# Sequence changes in a nanobody directed at an RloB family protein from Ruminobacter

Target, RloB family protein from Ruminobacter (possibly one domain of it): MYSFNTITSVPCFEYWFLLHFEYTTKSFHSASAVISDLKKHIPAYSKNNMRIFDTLNARLQIAIQNAEKANESAQKAGTDNPSTKVVDLVNYLLNLKK
Starting nanobody: QVQLQESGGGLVQPGGSLRLSCTASESDSLIDVMGWYRQISGKERELVARIIYLVDRIDYSDSVKGRFTITRDNTKNTVYLQMNSLKRGDTAVYYCNARDALPPGGAEIWGQGTQVTVSS

This is the structural model for those sequences.
């Protein structure tokens, strides 16, 4: 079974959500800055609202592409802000033998 | 901390049906997996069915495929397990399980369990 080390997103998990709607590699000062941008796409966003997945699932492939590109950009720039390792978990889950 | 409220267990004849439900309370948690495990008397707890929201994937154990169906209502933070064609071997305590995706990450939350008994 895949052993889950800590899966991180910098500055927060919502950066992974944001990448479903737009590509950005700007540095974020805080989680609140990311959530502010996310709310431009999902005005009623809140952390405990599982309805977000109803919106996100149709956008999964673009989120993967955006996250891989953003992580590559962060690596080349020698930074982790912004980046997300959630895409690694997603790719692992998509490749599991069913 | 998120809490899970289970309902729907009981006694049923072989070949019968039951529907379990599990609702996650509102909290600061971001639940990315919800599903059901069961513990058959004298055995370890085993997966029955789960939804992995992150990739929109549903897993079933081989023993329940084709007979059990997991569904969701994300407007209510609820998952349902429809159990059809029940067999005596399905007798167990059924536990709702959820996983919090937020750091420190991977914390599992368990319901209190509901007894399902298949007996003639």
């Amino acid at each position: 079974m895949y052993s889950f080390n800590t899966i991180t997103s910098v500055p927060c998990f919502e950066y992974w959500f944001l990448l479903h709607f737009e590509y950005t590699t700007k540095s974020f000062h805080s989680a609140s800055a990311v959530i502010s941008d996310l709310k431009k796409h999902i005005p009623a966003y809140s952390k405990n609202n599982m309805r977000i997945f109803d919106t996100l699932n149709a956008r999964l492939q673009i989120a993967i592409q955006n996250a891989e590109k953003a992580n590559e950009s962060a690596q080349k720039a020698g930074t982790d802000n912004p980046s997300t390792k959630v895409v690694d978990l997603v790719n692992y889950l998509l490749n599991l033998k069913k | 901390q998120v809490q899970l409220q289970e309902s729907g267990g009981g006694l049923v004849q072989p070949g019968g049906s039951l529907r379990l439900s599990c609702t996650a309370s509102e909290s600061d948690s971001l639940i990315d997996v919800m599903g059901w495990y069961r513990q058959i008397s004298g055995k370890e707890r085993e997966l029955v069915a789960r939804i992995i929201y992150l990739v929109d994937r549903i897993d079933y154990s081989d023993s329940v495929k084709g007979r059990f169906t997991i569904t969701r209502d994300n407007t209510k933070n609820t998952v349902y397990l429809q159990m059809n064609s029940l067999k005596r071997g399905d007798t167990a305590v059924y536990y709702c399980n959820a996983r919090d995706a937020l750091p420190p990450g991977g914390a599992e939350i368990w319901g209190q369990g509901t007894q399902v008994t298949v007996s003639s």

The structures and binding effects described here were all computed; none was measured in a laboratory. Residues are numbered sequentially along each chain as shown.

The modelled site on the target was largely greasy. Helices supplied Phe4, Phe13, Phe17, Met50, Phe53, Leu60, Val86, Leu89, Val90 and Leu93, while polar groups such as Lys47, Asn48, Asp54 and Asn57 lay among or beside them. The nanobody met this surface with all three CDRs and a few framework residues. In CDR1, Leu30 packed against target Phe13, Phe17 and Phe53. In CDR2, Val55 sat among Leu60, Val90, Leu93 and Leu94, and the Arg57 side chain hydrogen-bonded to the backbone of Leu93. In CDR3, Ala101 and Leu102 both met Phe13. Each mutant below was compared with the template, meaning the best design up to that point.

1. The first mutant carried a single CDR1 substitution, Ile31Trp. In the template, Ile31 packed against target Met50. The mutant was a poorer predicted binder, and the template was kept. The model did not settle on a placement for Trp31, so its contacts could not be read. The much larger aromatic side chain may have been hard to accommodate beside Met50.

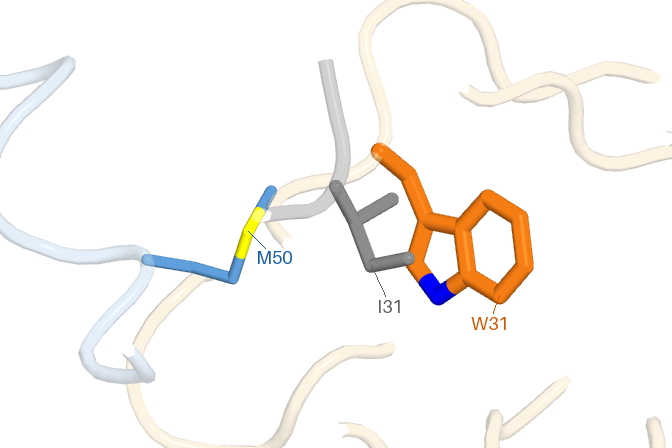
Close-up of Ile31Trp, with the old side chain in gray, the new one in orange and target residue Met50 in blue. In every panel, a dashed line is a polar contact in that particular model; the text goes by what most predictions agree on, which may be fewer bonds.

2. Two substitutions were combined, Ile31Val in CDR1 and Leu54Phe in CDR2. Ile31 touched target Met50, and Leu54 touched Val86. Predicted affinity fell, and the template stayed as it was. Val31 kept Met50, while Phe54 reached Phe13, Phe53, Val86 and Leu89. The Tyr53 backbone and Arg72 also gained hydrogen bonds to Asn57, and Arg57 packed against Lys97, but Ala101 lost Phe13. On balance, the contacts did not explain the decline.

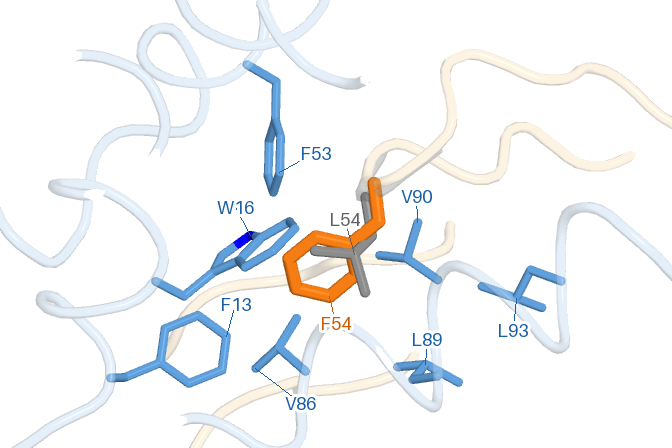
Close-up of Leu54Phe, with target residues Phe13, Trp16, Phe53, Val86, Leu89, Val90 and Leu93 drawn.

3. This mutant paired Leu30Ile in CDR1 with Val55Ile in CDR2. Leu30 packed against target Phe13, Phe17 and Phe53; Val55 lay against Leu60, Val90, Leu93 and Leu94. The modelled interface improved, and the mutant became the template. Ile30 held Phe13 and Phe17 and exchanged Phe53 for Lys47. Ile55 kept all four of its neighbors, and Arg99 in CDR3 newly met Phe4. The slightly larger Ile55 may have filled its greasy surroundings better, though the pair was not separated.

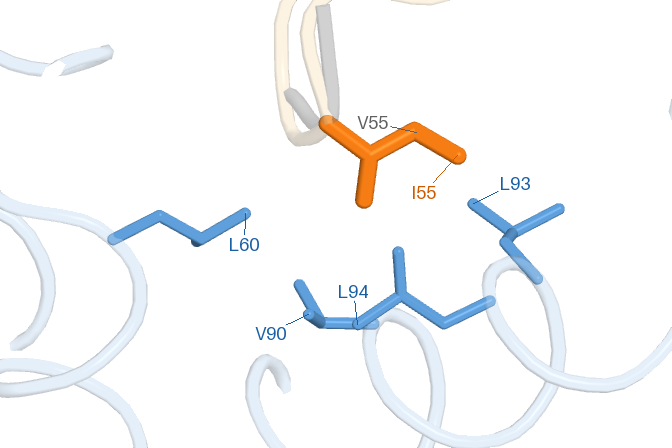
Close-up of Val55Ile, with target residues Leu60, Val90, Leu93 and Leu94 drawn.

4. Ile30Val in CDR1 was joined by Glu108Pro in CDR3. Ile30 packed against target Phe13, Phe17 and Lys47, whereas Glu108 had no lasting contact. The mutant was less likely to bind, by the model, and was not carried forward. Val30 held only Phe13, and Pro108 made no lasting contact either. Elsewhere, Leu54 gained Leu89 and Leu102 lost Lys47. Valine's smaller side chain probably covered less of the aromatic surface, although a contribution from Pro108 could not be excluded.

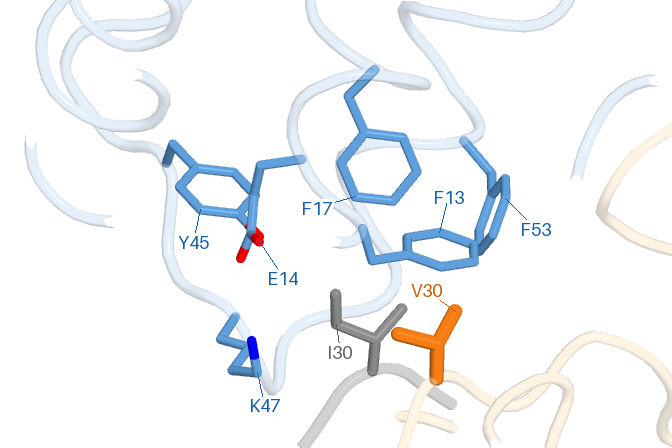
Close-up of Ile30Val, with target residues Phe13, Glu14, Phe17, Tyr45, Lys47 and Phe53 drawn.

5. Gly106Ile was tested alone in CDR3, where Gly106 only grazed target Phe4. Predicted affinity was lower than the template's, which was retained. Ile106 still only grazed Phe4, while Arg99 lost its contact with Phe4 and Leu102 its contact with Lys47. In this template, the added bulk appeared to disturb neighboring CDR3 contacts without earning a firm one of its own.

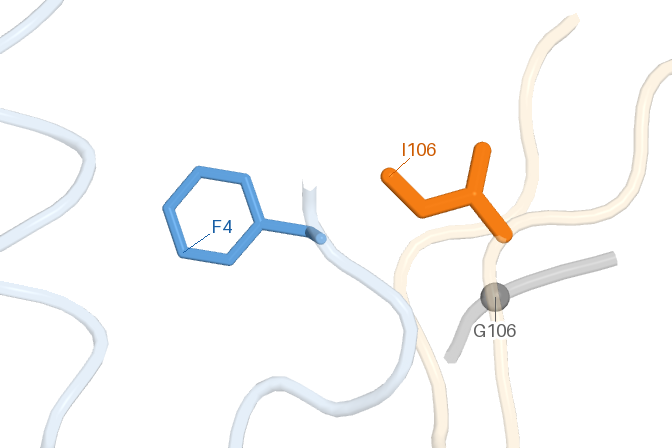
Close-up of Gly106Ile, with target residue Phe4 drawn.

6. Asp32Ile, also a single substitution, changed a CDR1 residue that had no lasting contact with the target. Predicted affinity rose, and the mutant became the new template. Ile32 packed against target Phe4, and Leu54 extended its contacts to Leu89 and Val90, while Asn74 lost Asp54. The likely reason is polarity: an uncharged, greasy side chain suits this aromatic neighborhood better than a charged one.

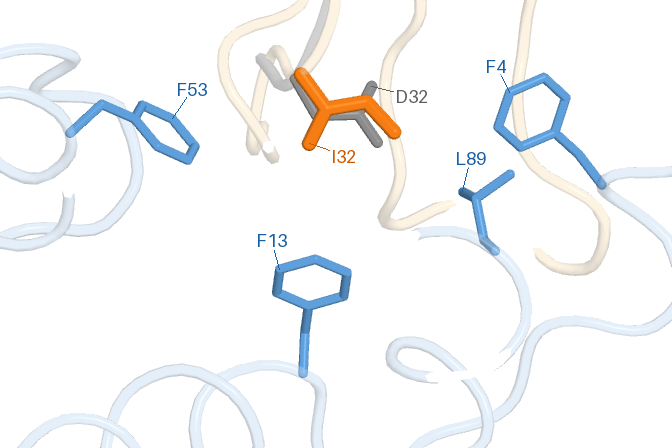
Close-up of Asp32Ile, with target residues Phe4, Phe13, Phe53 and Leu89 drawn.

7. Three substitutions came together: Ile31His and Met34Asp in CDR1, and Ala101Gly in CDR3. Ile31 and Met34 both packed against target Met50, and Ala101 against Phe13. The modelled interface deteriorated, leaving the template in place. His31 kept Met50, but Asp34 and Gly101 had no lasting contacts. Ile30 gained a backbone-to-backbone hydrogen bond with Lys47 and packing with Met50 and Phe53, yet lost Phe13. Asn74 lost both its packing against Met50 and its hydrogen bond to that residue's backbone. A charged Asp34 in place of greasy Met34 may have contributed, but the three effects could not be separated.

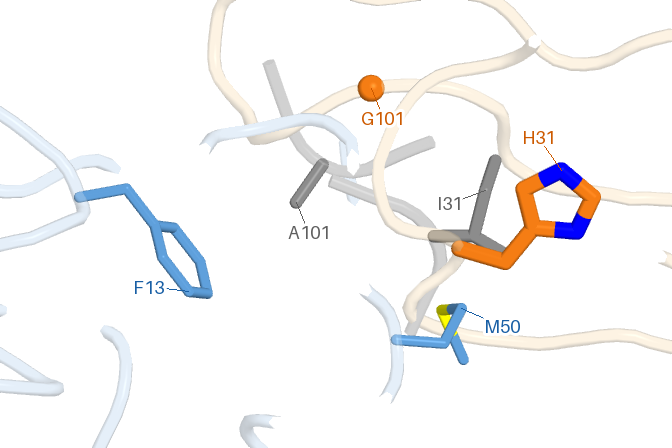
Close-up of Ile31His and Ala101Gly, with target residues Phe13 and Met50 drawn.

8. Ile30Leu stood alone in this mutant. Ile30 packed against target Phe13 and Phe17. The mutant was a poorer predicted binder and was set aside. Leu30 touched the same two phenylalanines, so the contacts did not account for the difference. The two side chains are equal in size but branch differently, and that change of shape may have mattered.

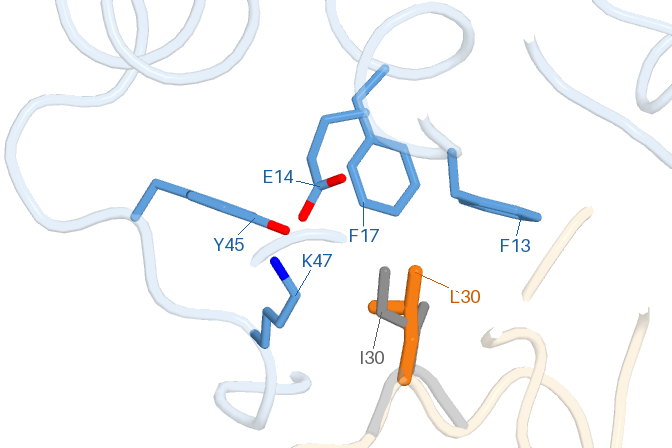
Close-up of Ile30Leu, with target residues Phe13, Glu14, Phe17, Tyr45 and Lys47 drawn.

9. Asp28Trp in CDR1, Leu54Val in CDR2 and Arg99Ile in CDR3 were combined. Asp28 packed against target Lys47, Leu54 against Val86, Leu89 and Val90, and Arg99 against Phe4. Predicted affinity dropped sharply, and the template was unchanged. Trp28 and Ile99 kept their predecessors' partners, but Val54 lost all three of its own and touched Phe53 instead. The smaller Val54 may have filled this greasy patch less well, though the other two substitutions could also have weighed on the result.

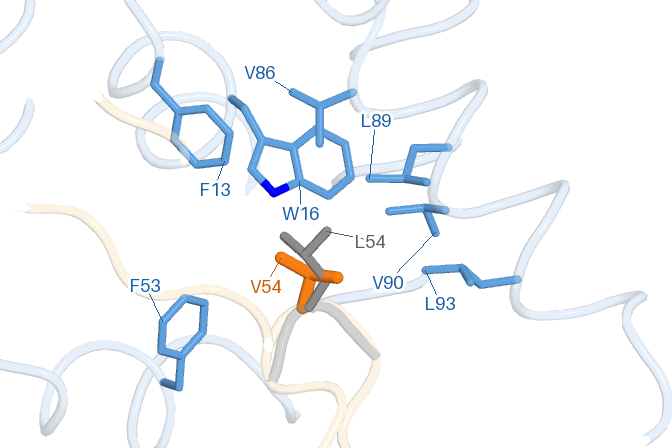
Close-up of Leu54Val, with target residues Phe13, Trp16, Phe53, Val86, Leu89, Val90 and Leu93 drawn.

10. The next mutant held Ser29Arg in CDR1 with Leu102Tyr and Gly106Leu in CDR3. Ser29 grazed target Lys47 and Asn48, Leu102 packed against Lys47, and Gly106 grazed Phe4. By the model, binding became less likely, and the template was kept. Arg29 grazed only Lys47, Tyr102 had no lasting contact, and Leu106 moved to Leu89. Placing positive Arg29 near positive Lys47 may have been unfavorable, but no single substitution could be held responsible.

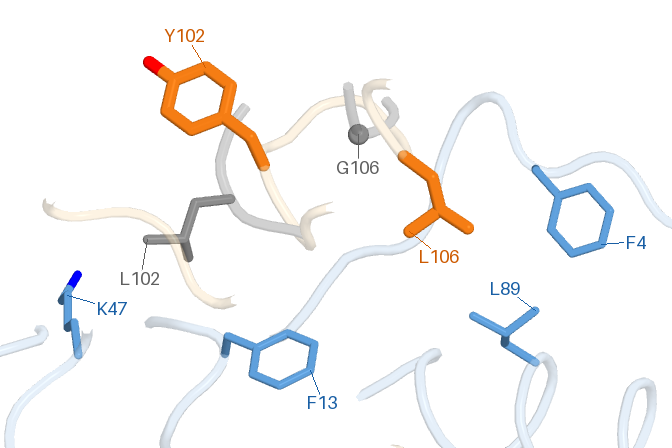
Close-up of Gly106Leu and Leu102Tyr, with target residues Phe4, Phe13, Lys47 and Leu89 drawn.

11. Ile30Val in CDR1 was paired with Leu54Ile in CDR2. Ile30 packed against target Phe13 and Phe17, and Leu54 against Val86, Leu89 and Val90. The outcome was a lower predicted affinity, so the template stood. Val30 kept both phenylalanines, whereas Ile54 retained only Val90, and Ile52 lost Leu93. The thinner greasy contact in CDR2 may have played a part, as may the smaller Val30.

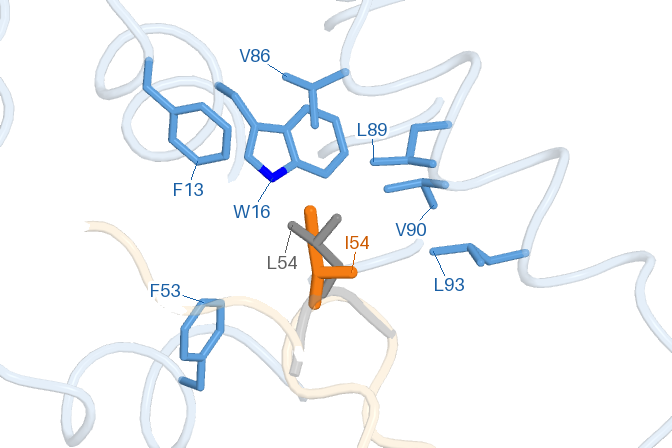
Close-up of Leu54Ile, with target residues Phe13, Trp16, Phe53, Val86, Leu89, Val90 and Leu93 drawn.

12. Asp56Val in CDR2 was combined with Gly106Ile in CDR3. Asp56 packed against and hydrogen-bonded to target Asn57, while Gly106 grazed Phe4. The mutant was a better predicted binder and replaced the template. Val56 packed against Phe53 and Asn57, and Ile106 against Phe4 and Ile7. The Ser29 backbone gained a hydrogen bond to Asn48, Ile32 gained Phe53, and Arg72 formed a salt bridge with Asp54. In exchange, Met34 and Asn74 lost their contacts with Met50. The added greasy contacts probably outweighed the lost Asp56 hydrogen bond, but the two substitutions were not separated.

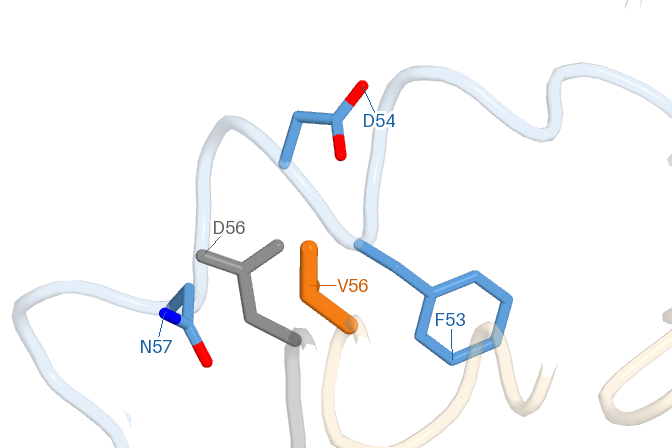
Close-up of Asp56Val, with target residues Phe53, Asp54 and Asn57 drawn.

13. Tyr53Leu in CDR2 accompanied Leu102Phe in CDR3. Tyr53 packed against target Met50 and Phe53, and Leu102 against Lys47. Predicted affinity was essentially unchanged, and the template was retained. Leu53 and Phe102 kept their predecessors' partners. Hydrogen bonds to Asn48 were redistributed: the Glu26 backbone and Asn77 each gained one, while the Ser29 backbone lost one. Ile30 also gained Lys47. Since both new side chains were greasy and held the same neighbors, a near-neutral result was plausible.

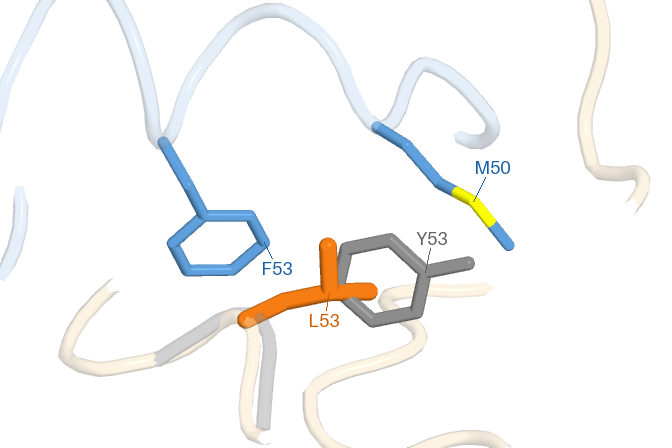
Close-up of Tyr53Leu, with target residues Met50 and Phe53 drawn.

14. Two CDR1 substitutions, Ile30Leu and Ile32Asp, were made together. Ile30 packed against target Phe13 and Phe17, and Ile32 against Phe13 and Phe53. The modelled interface deteriorated badly, and the mutant was dropped. Leu30 touched Phe13 and Phe53, but Asp32 had no lasting contact. Ser29 lost its hydrogen bonds with Asn48, while Asn74 gained Met50 and a hydrogen bond to Asp54, and Thr75 gained Arg51. Returning a charge to this aromatic neighborhood was a likely contributor, alongside any effect of Leu30.

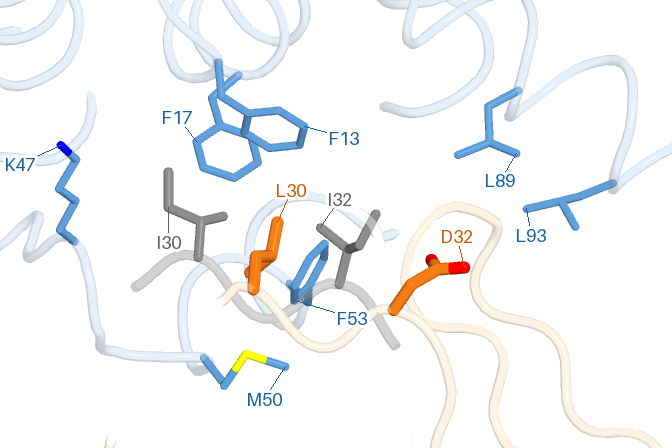
Close-up of Ile30Leu and Ile32Asp, with target residues Phe13, Phe17, Lys47, Met50, Phe53, Leu89 and Leu93 drawn.

15. Leu54Phe and Val56Ala were introduced together in CDR2. Leu54 packed against target Val86, Leu89 and Val90, and Val56 against Phe53 and Asn57. Predicted affinity was far lower, and the template remained. Neither new side chain was placed with confidence, so there were no contacts from which to draw a reason. The larger Phe54 and the smaller Ala56 both changed the fit, and their shares were unknown.

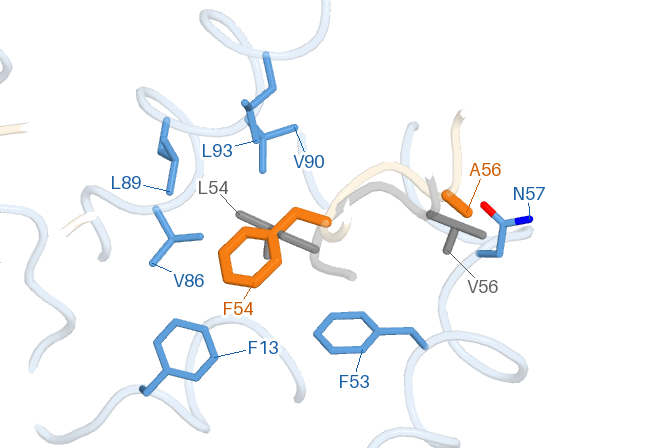
Close-up of Leu54Phe and Val56Ala, with target residues Phe13, Phe53, Asn57, Val86, Leu89, Val90 and Leu93 drawn.

16. Ile106Gly, alone in CDR3, removed a side chain that packed against target Phe4 and Ile7. The mutant was less likely to bind, by the model, and the template was kept. Gly106 merely grazed Phe4 and Asn5. Ile30 gained Phe53, but Ser29 lost its hydrogen bonds with Asn48. With no side chain, glycine could not replace the greasy contact that Ile106 had supplied, which probably explains at least part of the fall.

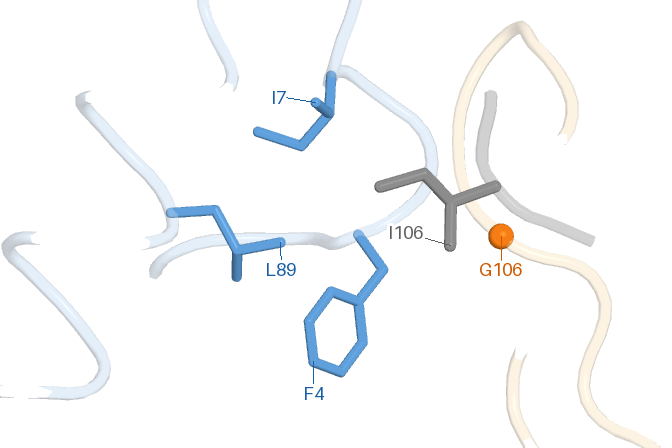
Close-up of Ile106Gly, with target residues Phe4, Ile7 and Leu89 drawn.

17. Val33Ile in CDR1 was combined with Ile52Leu and Tyr53Phe in CDR2. Val33 grazed target Phe4, Ile52 packed against Leu93, and Tyr53 against Met50 and Phe53. Predicted affinity was higher, and the mutant became the template. Ile33 packed firmly against Phe4 and Leu93, while Leu52 and Phe53 kept their predecessors' partners. Leu54 also gained Leu93, and the Arg57 side chain gained a hydrogen bond to the backbone of Leu96. The larger Ile33 may have helped by covering more greasy surface, but the three substitutions were not tested apart.

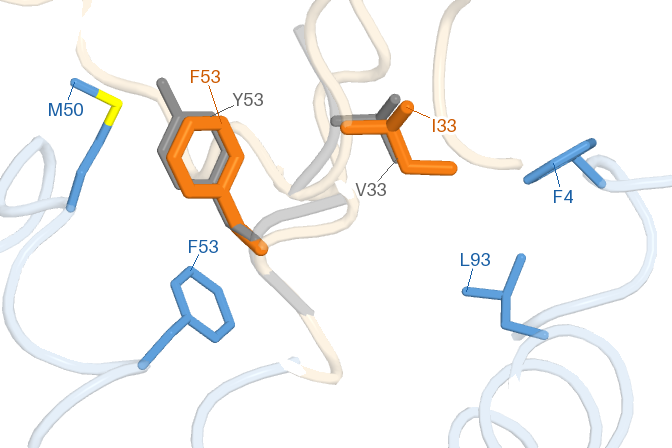
Close-up of Tyr53Phe and Val33Ile, with target residues Phe4, Met50, Phe53 and Leu93 drawn.

18. Ser27Ile in CDR1 was paired with Leu54Ile in CDR2. Ser27 grazed target Asn48, and Leu54 packed against Phe53, Val86, Leu89, Val90 and Leu93. The mutant matched the template closely in predicted affinity and did not replace it. Ile27 still grazed Asn48, Ile54 kept only Phe53 and Val90, and the Glu26 backbone gained a hydrogen bond to Asn48. The contacts did not show why the losses around Ile54 cost so little.

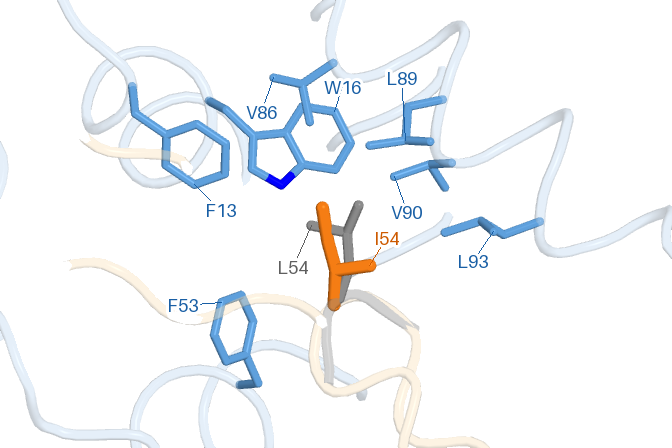
Close-up of Leu54Ile, with target residues Phe13, Trp16, Phe53, Val86, Leu89, Val90 and Leu93 drawn.

The best design overall was the mutant of paragraph 17. It differed from the starting nanobody by Leu30Ile, Asp32Ile, Val33Ile, Ile52Leu, Tyr53Phe, Val55Ile, Asp56Val and Gly106Ile, and was a far better predicted binder.

Final nanobody: QVQLQESGGGLVQPGGSLRLSCTASESDSIIIIMGWYRQISGKERELVARILFLIVRIDYSDSVKGRFTITRDNTKNTVYLQMNSLKRGDTAVYYCNARDALPPGIAEIWGQGTQVTVSS

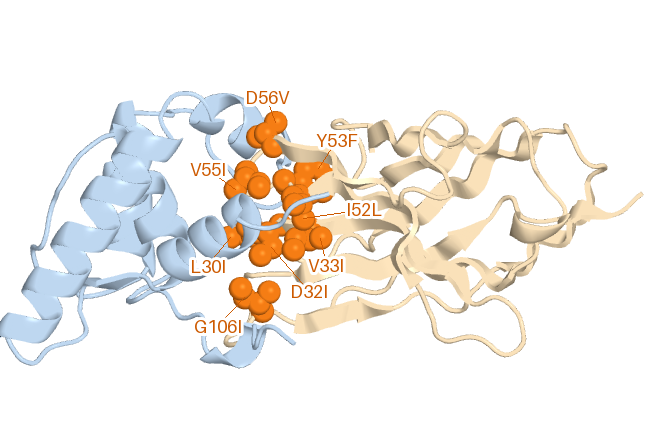
The whole final complex, with the target in pale blue, the binder in pale orange and the side chains that differ from the start as orange spheres.

## What this target wants from a binder

The predictions favored a greasy surface built from CDR1 and CDR2 and completed by CDR3. At position 32, a nonpolar side chain was preferred to a charged one: Asp32Ile helped on its own, and the reverse change was part of a much poorer pair. Position 30 favored isoleucine. Leucine was poorer when tested alone, and valine appeared only in poorer combinations.

In CDR2, Leu54 was never improved upon. Phenylalanine and valine there occurred only in poorer combinations, while isoleucine appeared in one poorer and one neutral pair. Position 53 accepted tyrosine, leucine or phenylalanine against target Met50 and Phe53. Ile33, Leu52, Ile55 and Val56 belonged to improved combinations, so their individual value remains uncertain.

Position 106 depended on its surroundings. Isoleucine was unfavorable in an early template, but removing it from a later one lowered predicted affinity. A greasy side chain there seems useful only when it can reach target Phe4 and Ile7.

Polar contacts at the edges complemented this core in the final model: Ser29 with Asn48, Arg57 with the backbone of Leu93 and Leu96, and Arg72 with Asp54. They are reasonable to preserve, although none was isolated by a substitution of its own.

The predictions advise against a charge at position 32 and tryptophan at position 31. They also urge caution with changes of size at position 54, and with assuming that more contacts, or the same contacts, guarantee stronger predicted binding.